# Mutating a minibinder against a DUF177 domain-containing protein

The target is a DUF177 domain-containing protein from Verrucomicrobiae.

Target sequence: MDVFLSEIPEEGLHLEGEFPPAIFELATEDPIRPAGPVHYEATIFAFEEVITVHGRLSGPFELQCGACLEYFPYEADFPHWSSELDREPDQESFDLETLVREDFLLNLPSHPRCDEYVEGRVCPKADLVEEFSDEADAPDPDSPRPNVWGALDEWKQ

Starting binder: QSKTERMFARIIRLLAKYAELAETSEDPEYYASMYLVLLKVLMRLMRREAEREAEKRTGKKPKNN

This is the structural model for those sequences.
Amino acid sequence: MDVFLSEIPEEGLHLEGEFPPAIFELATEDPIRPAGPVHYEATIFAFEEVITVHGRLSGPFELQCGACLEYFPYEADFPHWSSELDREPDQESFDLETLVREDFLLNLPSHPRCDEYVEGRVCPKADLVEEFSDEADAPDPDSPRPNVWGALDEWKQ
Amino acid sequence: QSKTERMFARIIRLLAKYAELAETSEDPEYYASMYLVLLKVLMRLMRREAEREAEKRTGKKPKNN
Repeated sequence: MDVFLSEIPEEGLHLEGEFPPAIFELATEDPIRPAGPVHYEATIFAFEEVITVHGRLSGPFELQCGACLEYFPYEADFPHWSSELDREPDQESFDLETLVREDFLLNLPSHPRCDEYVEGRVCPKADLVEEFSDEADAPDPDSPRPNVWGALDEWKQ
Repeated sequence: QSKTERMFARIIRLLAKYAELAETSEDPEYYASMYLVLLKVLMRLMRREAEREAEKRTGKKPKNN
């Protein structure tokens, strides 16, 4: 969806809508599966060197667990979505659909665990990972079990 | 008034608008985050303007620093 820079008022352009899951161009074997239409709300400003977008992104996904490799439901909600695009001097437009696609993919968790997101879920590989005696296969210190605040931290006190 | 000066004036007006909305609206976090985005833009443009003024004083790049 093209947004023409000449049509953005000085006070900003407000847009709201949905994109079909096909915008992500993902295969069924990908660790991220869109599960339905995604919603966006955007306020757009065009300045001399930069286009800014501020709003909200949300939508249903299925994510592949980093341990057991099973897919689990994930409801994405990014209520303080912000993005900046460099503006070329002769640029006429930008593609909002591409921006929304890329920013969803950047904001989704990169190494999710099913037992952190699905209440009552027991990850079948949680015990197997802990039983490895080789520290190379212990919980990867680079593997984010991010202590992400909100619904994910109910496993820890 | 230069094109850049008009852009500064525009951003300053927008900052004032969103600061007021952040104090008065039902959704202050939304408008505060918009204010911060606009402030970042203002700072970026001020930095560029300062670089242009420095180049005027020394002529063209490169500098011998």

All structures and binding changes here are computational predictions, not experimental observations.

## The two helices against the target's strands and loops

Does Tyr30Glu, in the binder's second helix, help or hurt?

Prediction: Neither, so the starting design remains the reference, the best design so far. Tyr30 rests against target His54 and Gly55. Glutamate gives up that packing and sits near the like-charged target Glu41, though new contacts from binder Glu29 and Val37 may compensate.

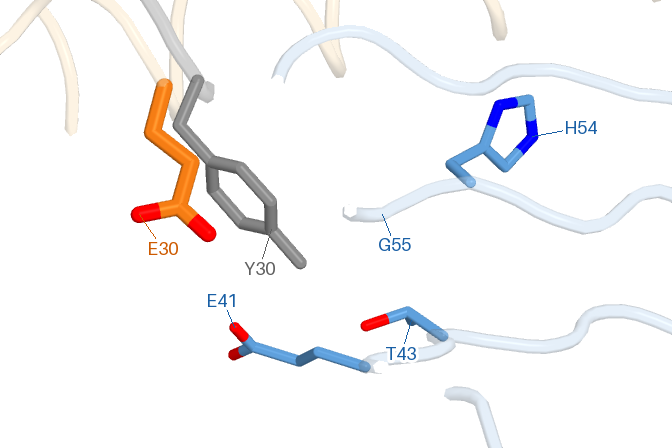
Tyr30Glu, with the old side chain gray, the new one orange, and target Glu41, Thr43, His54 and Gly55 blue. In every panel, a dashed line is a polar contact in that particular model; a bond that most other predictions lack is treated as absent in the text.

Does Arg10Gln, in the first helix, make this a weaker binder?

Prediction: Stronger, in fact, and this variant becomes the reference. Glutamine still packs against target Glu10 and Phe47 and hydrogen-bonds to the Glu10 backbone. Arginine's bond to the target Ala46 backbone goes, while binder Thr4 gains one to target Glu48. That exchange does not clearly explain the gain.

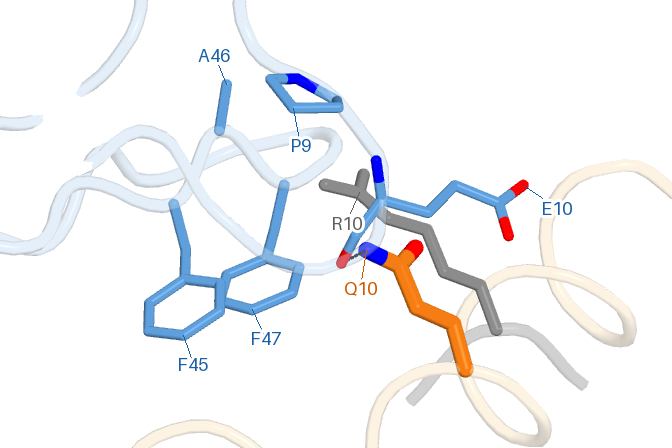
Arg10Gln beside target Glu10, Ala46 and Phe47.

Would Arg44Tyr/Arg52Tyr, in the second helix, tighten or loosen the grip?

Prediction: Loosen it. Arg44 forms salt bridges with target Glu84 and Asp86, and Arg52 with target Glu49, whereas the tyrosines hardly engage the target. Losing positive charge beside this acidic surface probably matters, but neither mutation can be blamed individually.

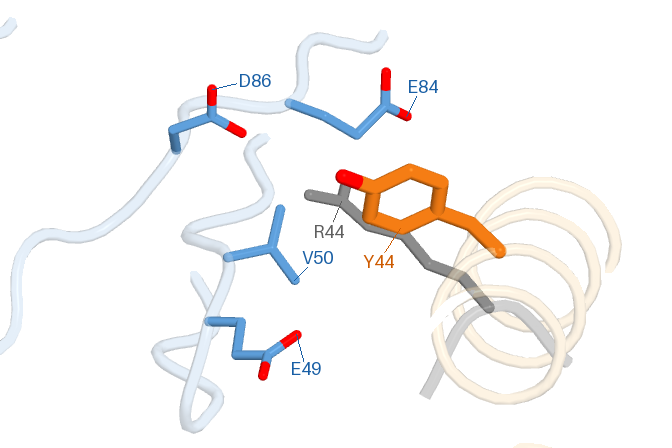
Arg44Tyr with target Glu49, Val50, Glu84 and Asp86.

Is Met7Leu, in the first helix, an improvement or a regression?

Prediction: A regression. Methionine lies against target Phe47 and Glu48, which the shorter, branched leucine only grazes, so reach seems important. Binder Thr4 and Ser33 also lose hydrogen bonds to the target.

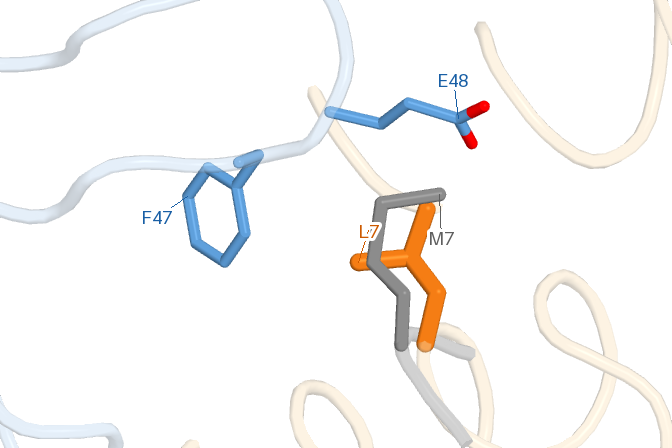
Met7Leu next to target Phe47 and Glu48.

Would you keep or drop Leu14Met/Arg44Met, which alters both helices?

Prediction: Drop it; binding suffers. Met14 retains leucine's contacts with target Glu11 and Phe45, while Met44 trades arginine's salt bridges for packing against target Val50. This variant alone cannot separate their effects.

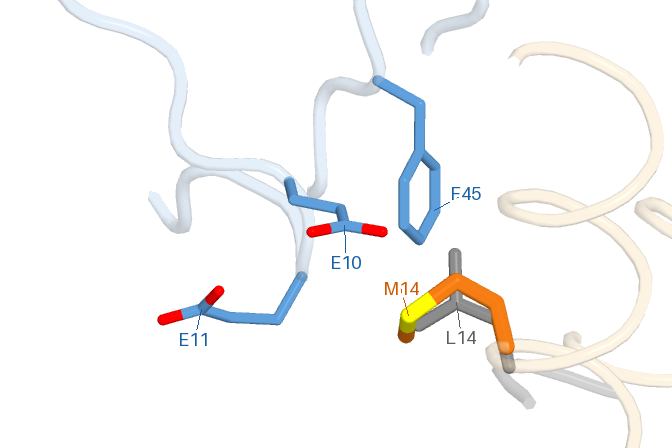
Leu14Met with target Glu10, Glu11 and Phe45.

## Polar contacts at target Glu10 and His54

Does Arg13Leu, in the first helix, help or hurt?

Prediction: It hurts. Arg13 forms a salt bridge with Glu10 in a target loop. Leucine has no charge to offer and makes no lasting contact, so the missing ion pair is the likely cause.

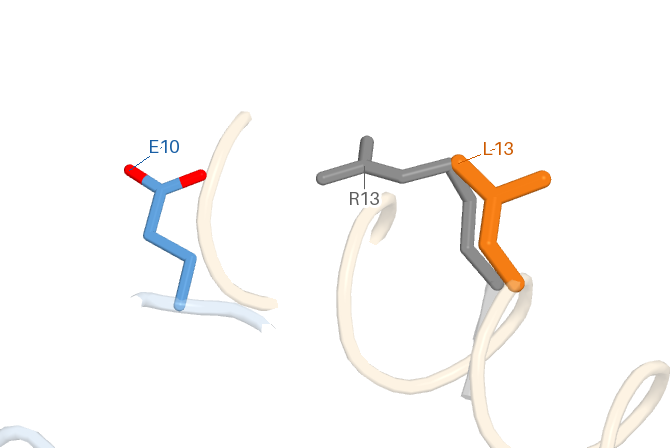
Arg13Leu opposite target Glu10.

Might Ser33Gly, in the second helix, weaken binding?

Prediction: Yes, it gives a weaker binder. Serine's hydrogen bond to target His54 disappears, and binder Leu14 loses contact with target Glu11. Glycine also tends to destabilize helices, which may add to the cost.

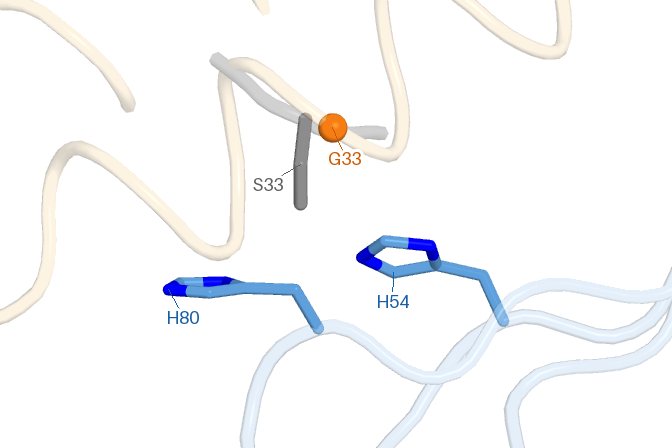
Ser33Gly near target His54 and His80.

Would Gln10Asp, in the first helix, tighten or loosen the grip?

Prediction: Loosen it greatly. Glutamine's hydrogen bond to the target Glu10 backbone and its packing against target Phe47 are lost. Aspartate instead places a negative charge beside Glu10, probably adding repulsion.

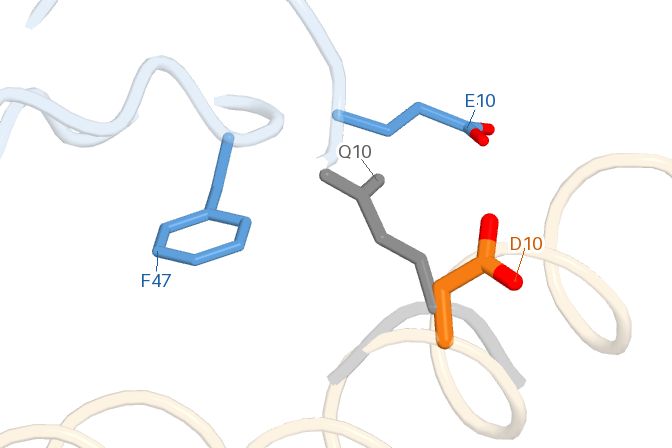
Gln10Asp beside target Glu10 and Phe47.

## The hydrophobic center and its acidic rim

Is Val37Ile, in the second helix, an improvement or a regression?

Prediction: A regression. Both side chains touch target His54, but binder Ser33 loses its hydrogen bond there, Met34 its contact with target Thr43, and Arg44 its bridge to target Asp86. The extra bulk may nudge the helix out of position.

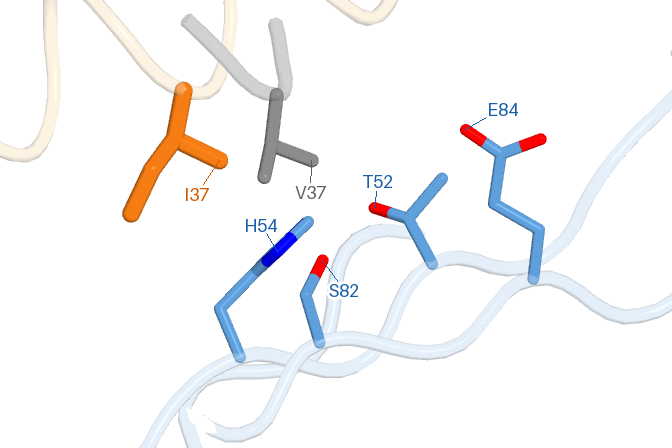
Val37Ile with target Thr52, His54, Ser82 and Glu84.

Would you keep or drop Leu38Ile, one residue along?

Prediction: Drop it; binding weakens. Either residue meets target Phe45 and Phe47, although binder Thr4 loses its bond to target Glu48. Branching closer to the backbone may fit these rings less well, but the contacts leave the cause unclear.

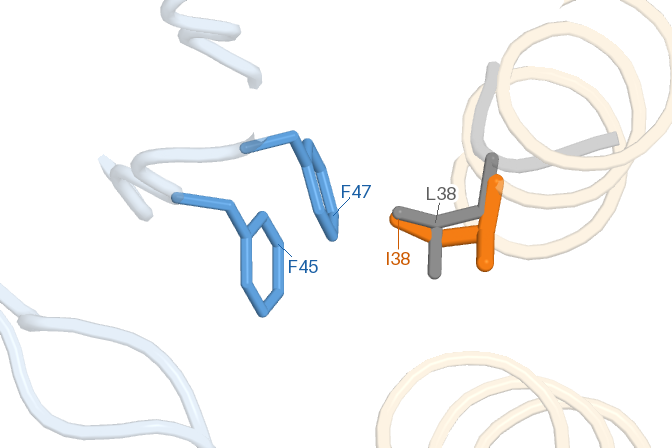
Leu38Ile against target Phe45 and Phe47.

Does Arg13Tyr, in the first helix, help or hurt?

Prediction: It hurts badly. Like leucine, tyrosine forfeits the salt bridge to target Glu10 and finds no stable partner, suggesting that this position needs positive charge. The contacts do not show why tyrosine costs more.

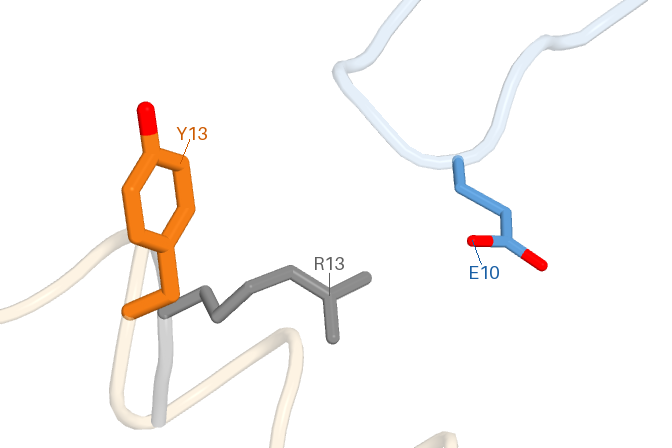
Arg13Tyr opposite target Glu10.

Does Arg44Phe, in the second helix, make the binder weaker?

Prediction: No, about equivalent, and the reference stays. The bridges to target Glu84 and Asp86 vanish, and phenylalanine only brushes target Glu49. New packing of binder Val41 against target Thr52, and binder Leu45 against target Val50, may compensate. Arg44 thus appears replaceable.

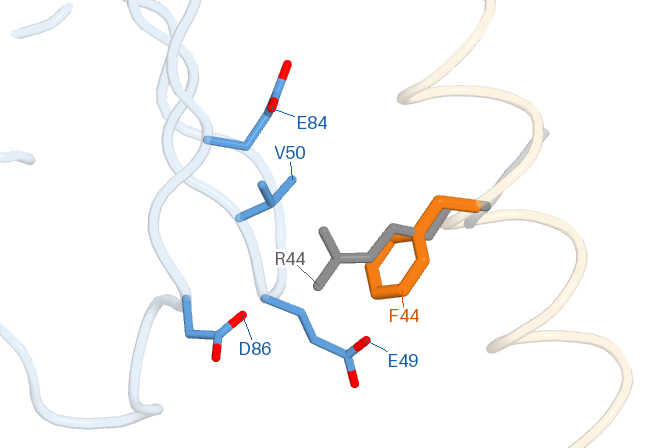
Arg44Phe with target Glu49, Val50, Glu84 and Asp86.

Would the neighboring mutation Leu45Met tighten or loosen the grip?

Prediction: Loosen it. Methionine packs against target Phe47, which leucine scarcely reaches, and binder Arg52 gains a bridge to target Glu48. These added contacts leave the decline unexplained.

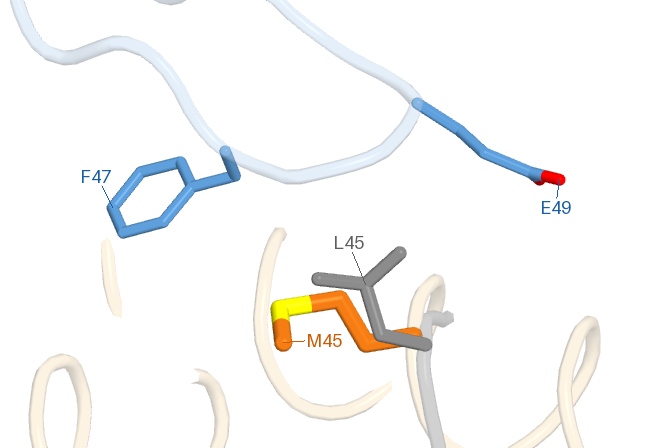
Leu45Met near target Phe47 and Glu49.

Is Glu49His, in the binder's second helix, an improvement or a regression?

Prediction: An improvement, and it joins Arg10Gln in the reference. Neither residue holds a contact with the target, and binder Arg44 loses its bridge to target Asp86. Removing a negative charge may ease longer-range repulsion from the acidic target.

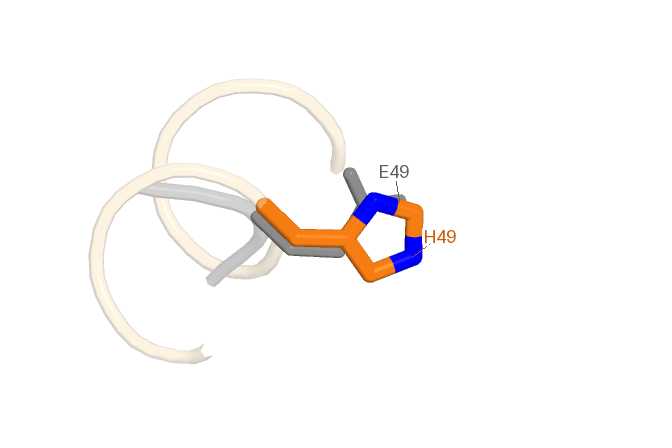
Glu49His on the binder, with no target residue close enough to draw.

## The surface around target Thr43, Phe45 and His54

Would you keep or drop Lys3Arg/Met34His, with one mutation in each helix?

Prediction: Drop it; binding suffers greatly. Arg3 gains a salt bridge to target Glu48, which lysine only skims. His34 loses methionine's packing against target Thr43 and His54, and binder Tyr30 parts from target His54 and Gly55. A polar ring may suit this packed site poorly, though the mutations are not tested separately.

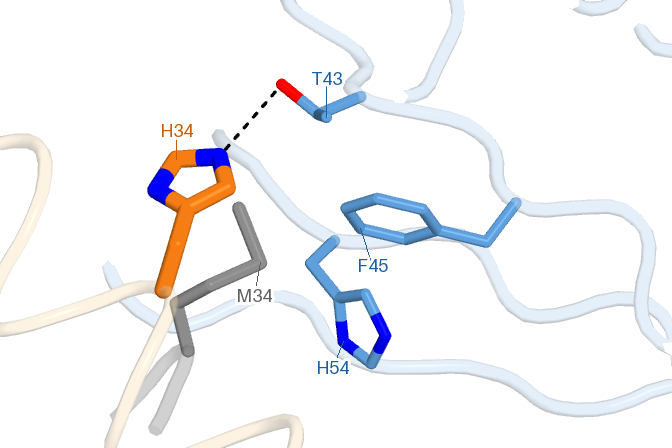
Met34His with target Thr43, Phe45 and His54.

Does Gln10Ser/Tyr30Asn, again spanning both helices, help or hurt?

Prediction: Neither, and the reference is unchanged. Ser10 loses the bond to the target Glu10 backbone, and Asn30 gives up tyrosine's packing against target His54, Gly55 and Arg56. New contacts from binder Met34 to target Phe45, and binder Leu45 to target Phe47, may offset this.

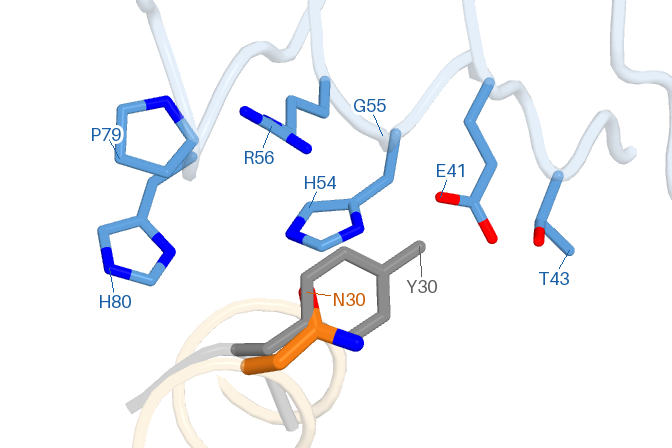
Tyr30Asn near target His54, Gly55, Arg56, Pro79 and His80.

Might Tyr30Glu/Glu51Lys, both in the second helix, weaken binding?

Prediction: It strengthens binding instead, and both mutations enter the reference. Glu30 trades tyrosine's packing for a glancing touch on target His54, while binder position 51 has no regular target partner before or after. Tyr30Glu alone is neutral in the starting design, so the charge reversal at 51 plausibly helps, although the backgrounds differ.

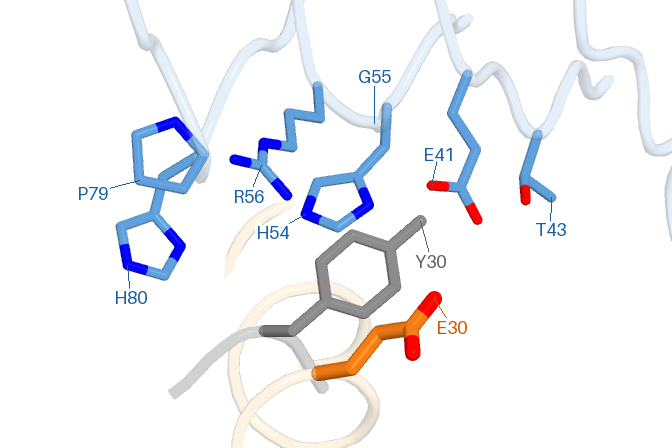
Tyr30Glu near target Glu41, His54, Gly55 and Arg56.

Would Leu14Met alone, in the first helix, tighten or loosen the grip?

Prediction: Loosen it. Methionine keeps target Glu11 and Phe45 and adds Glu10, but both it and binder Val41 lose target Phe47. Leucine's shape probably suits this aromatic patch better, which may also bear on Leu14Met/Arg44Met.

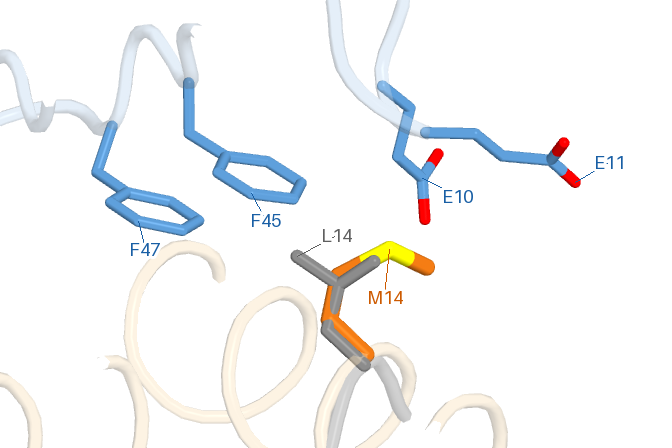
Leu14Met with target Glu10, Glu11, Phe45 and Phe47.

## The whole interface

The best design carries Arg10Gln/Tyr30Glu/Glu49His/Glu51Lys. It is predicted to bind far better than the start, with a confidently modelled interface.

Final binder: QSKTERMFAQIIRLLAKYAELAETSEDPEEYASMYLVLLKVLMRLMRRHAKREAEKRTGKKPKNN

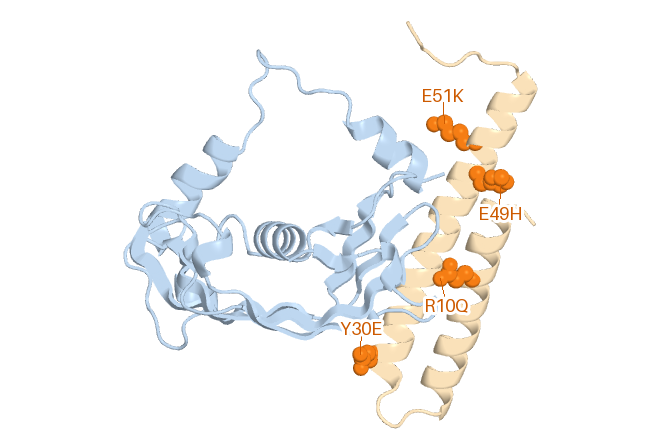
The final complex, with the target pale blue, the binder pale orange and the mutated side chains as orange spheres.

The predictions favor a hydrophobic face over target Phe45 and Phe47, built from binder Met7, Ile11, Leu14, Tyr18, Met34, Leu38 and Val41, with Val37 and Leu45 alongside. Shape appears to matter, since even conservative mutations at 7, 14, 37, 38 and 45 weaken computed binding.

Around that face, they favor binder Arg13 paired with target Glu10, binder Ser33 bonded to target His54, and a neutral polar residue such as glutamine at binder position 10. Binder Arg48 and Arg52 form salt bridges to the acidic rim, while positions 30 and 44 tolerate some change.

They also favor replacing the binder's glutamate at 49, and probably at 51, even without direct contact. The changes to avoid most are aspartate at 10, losing arginine at 13 and, less certainly, histidine at 34.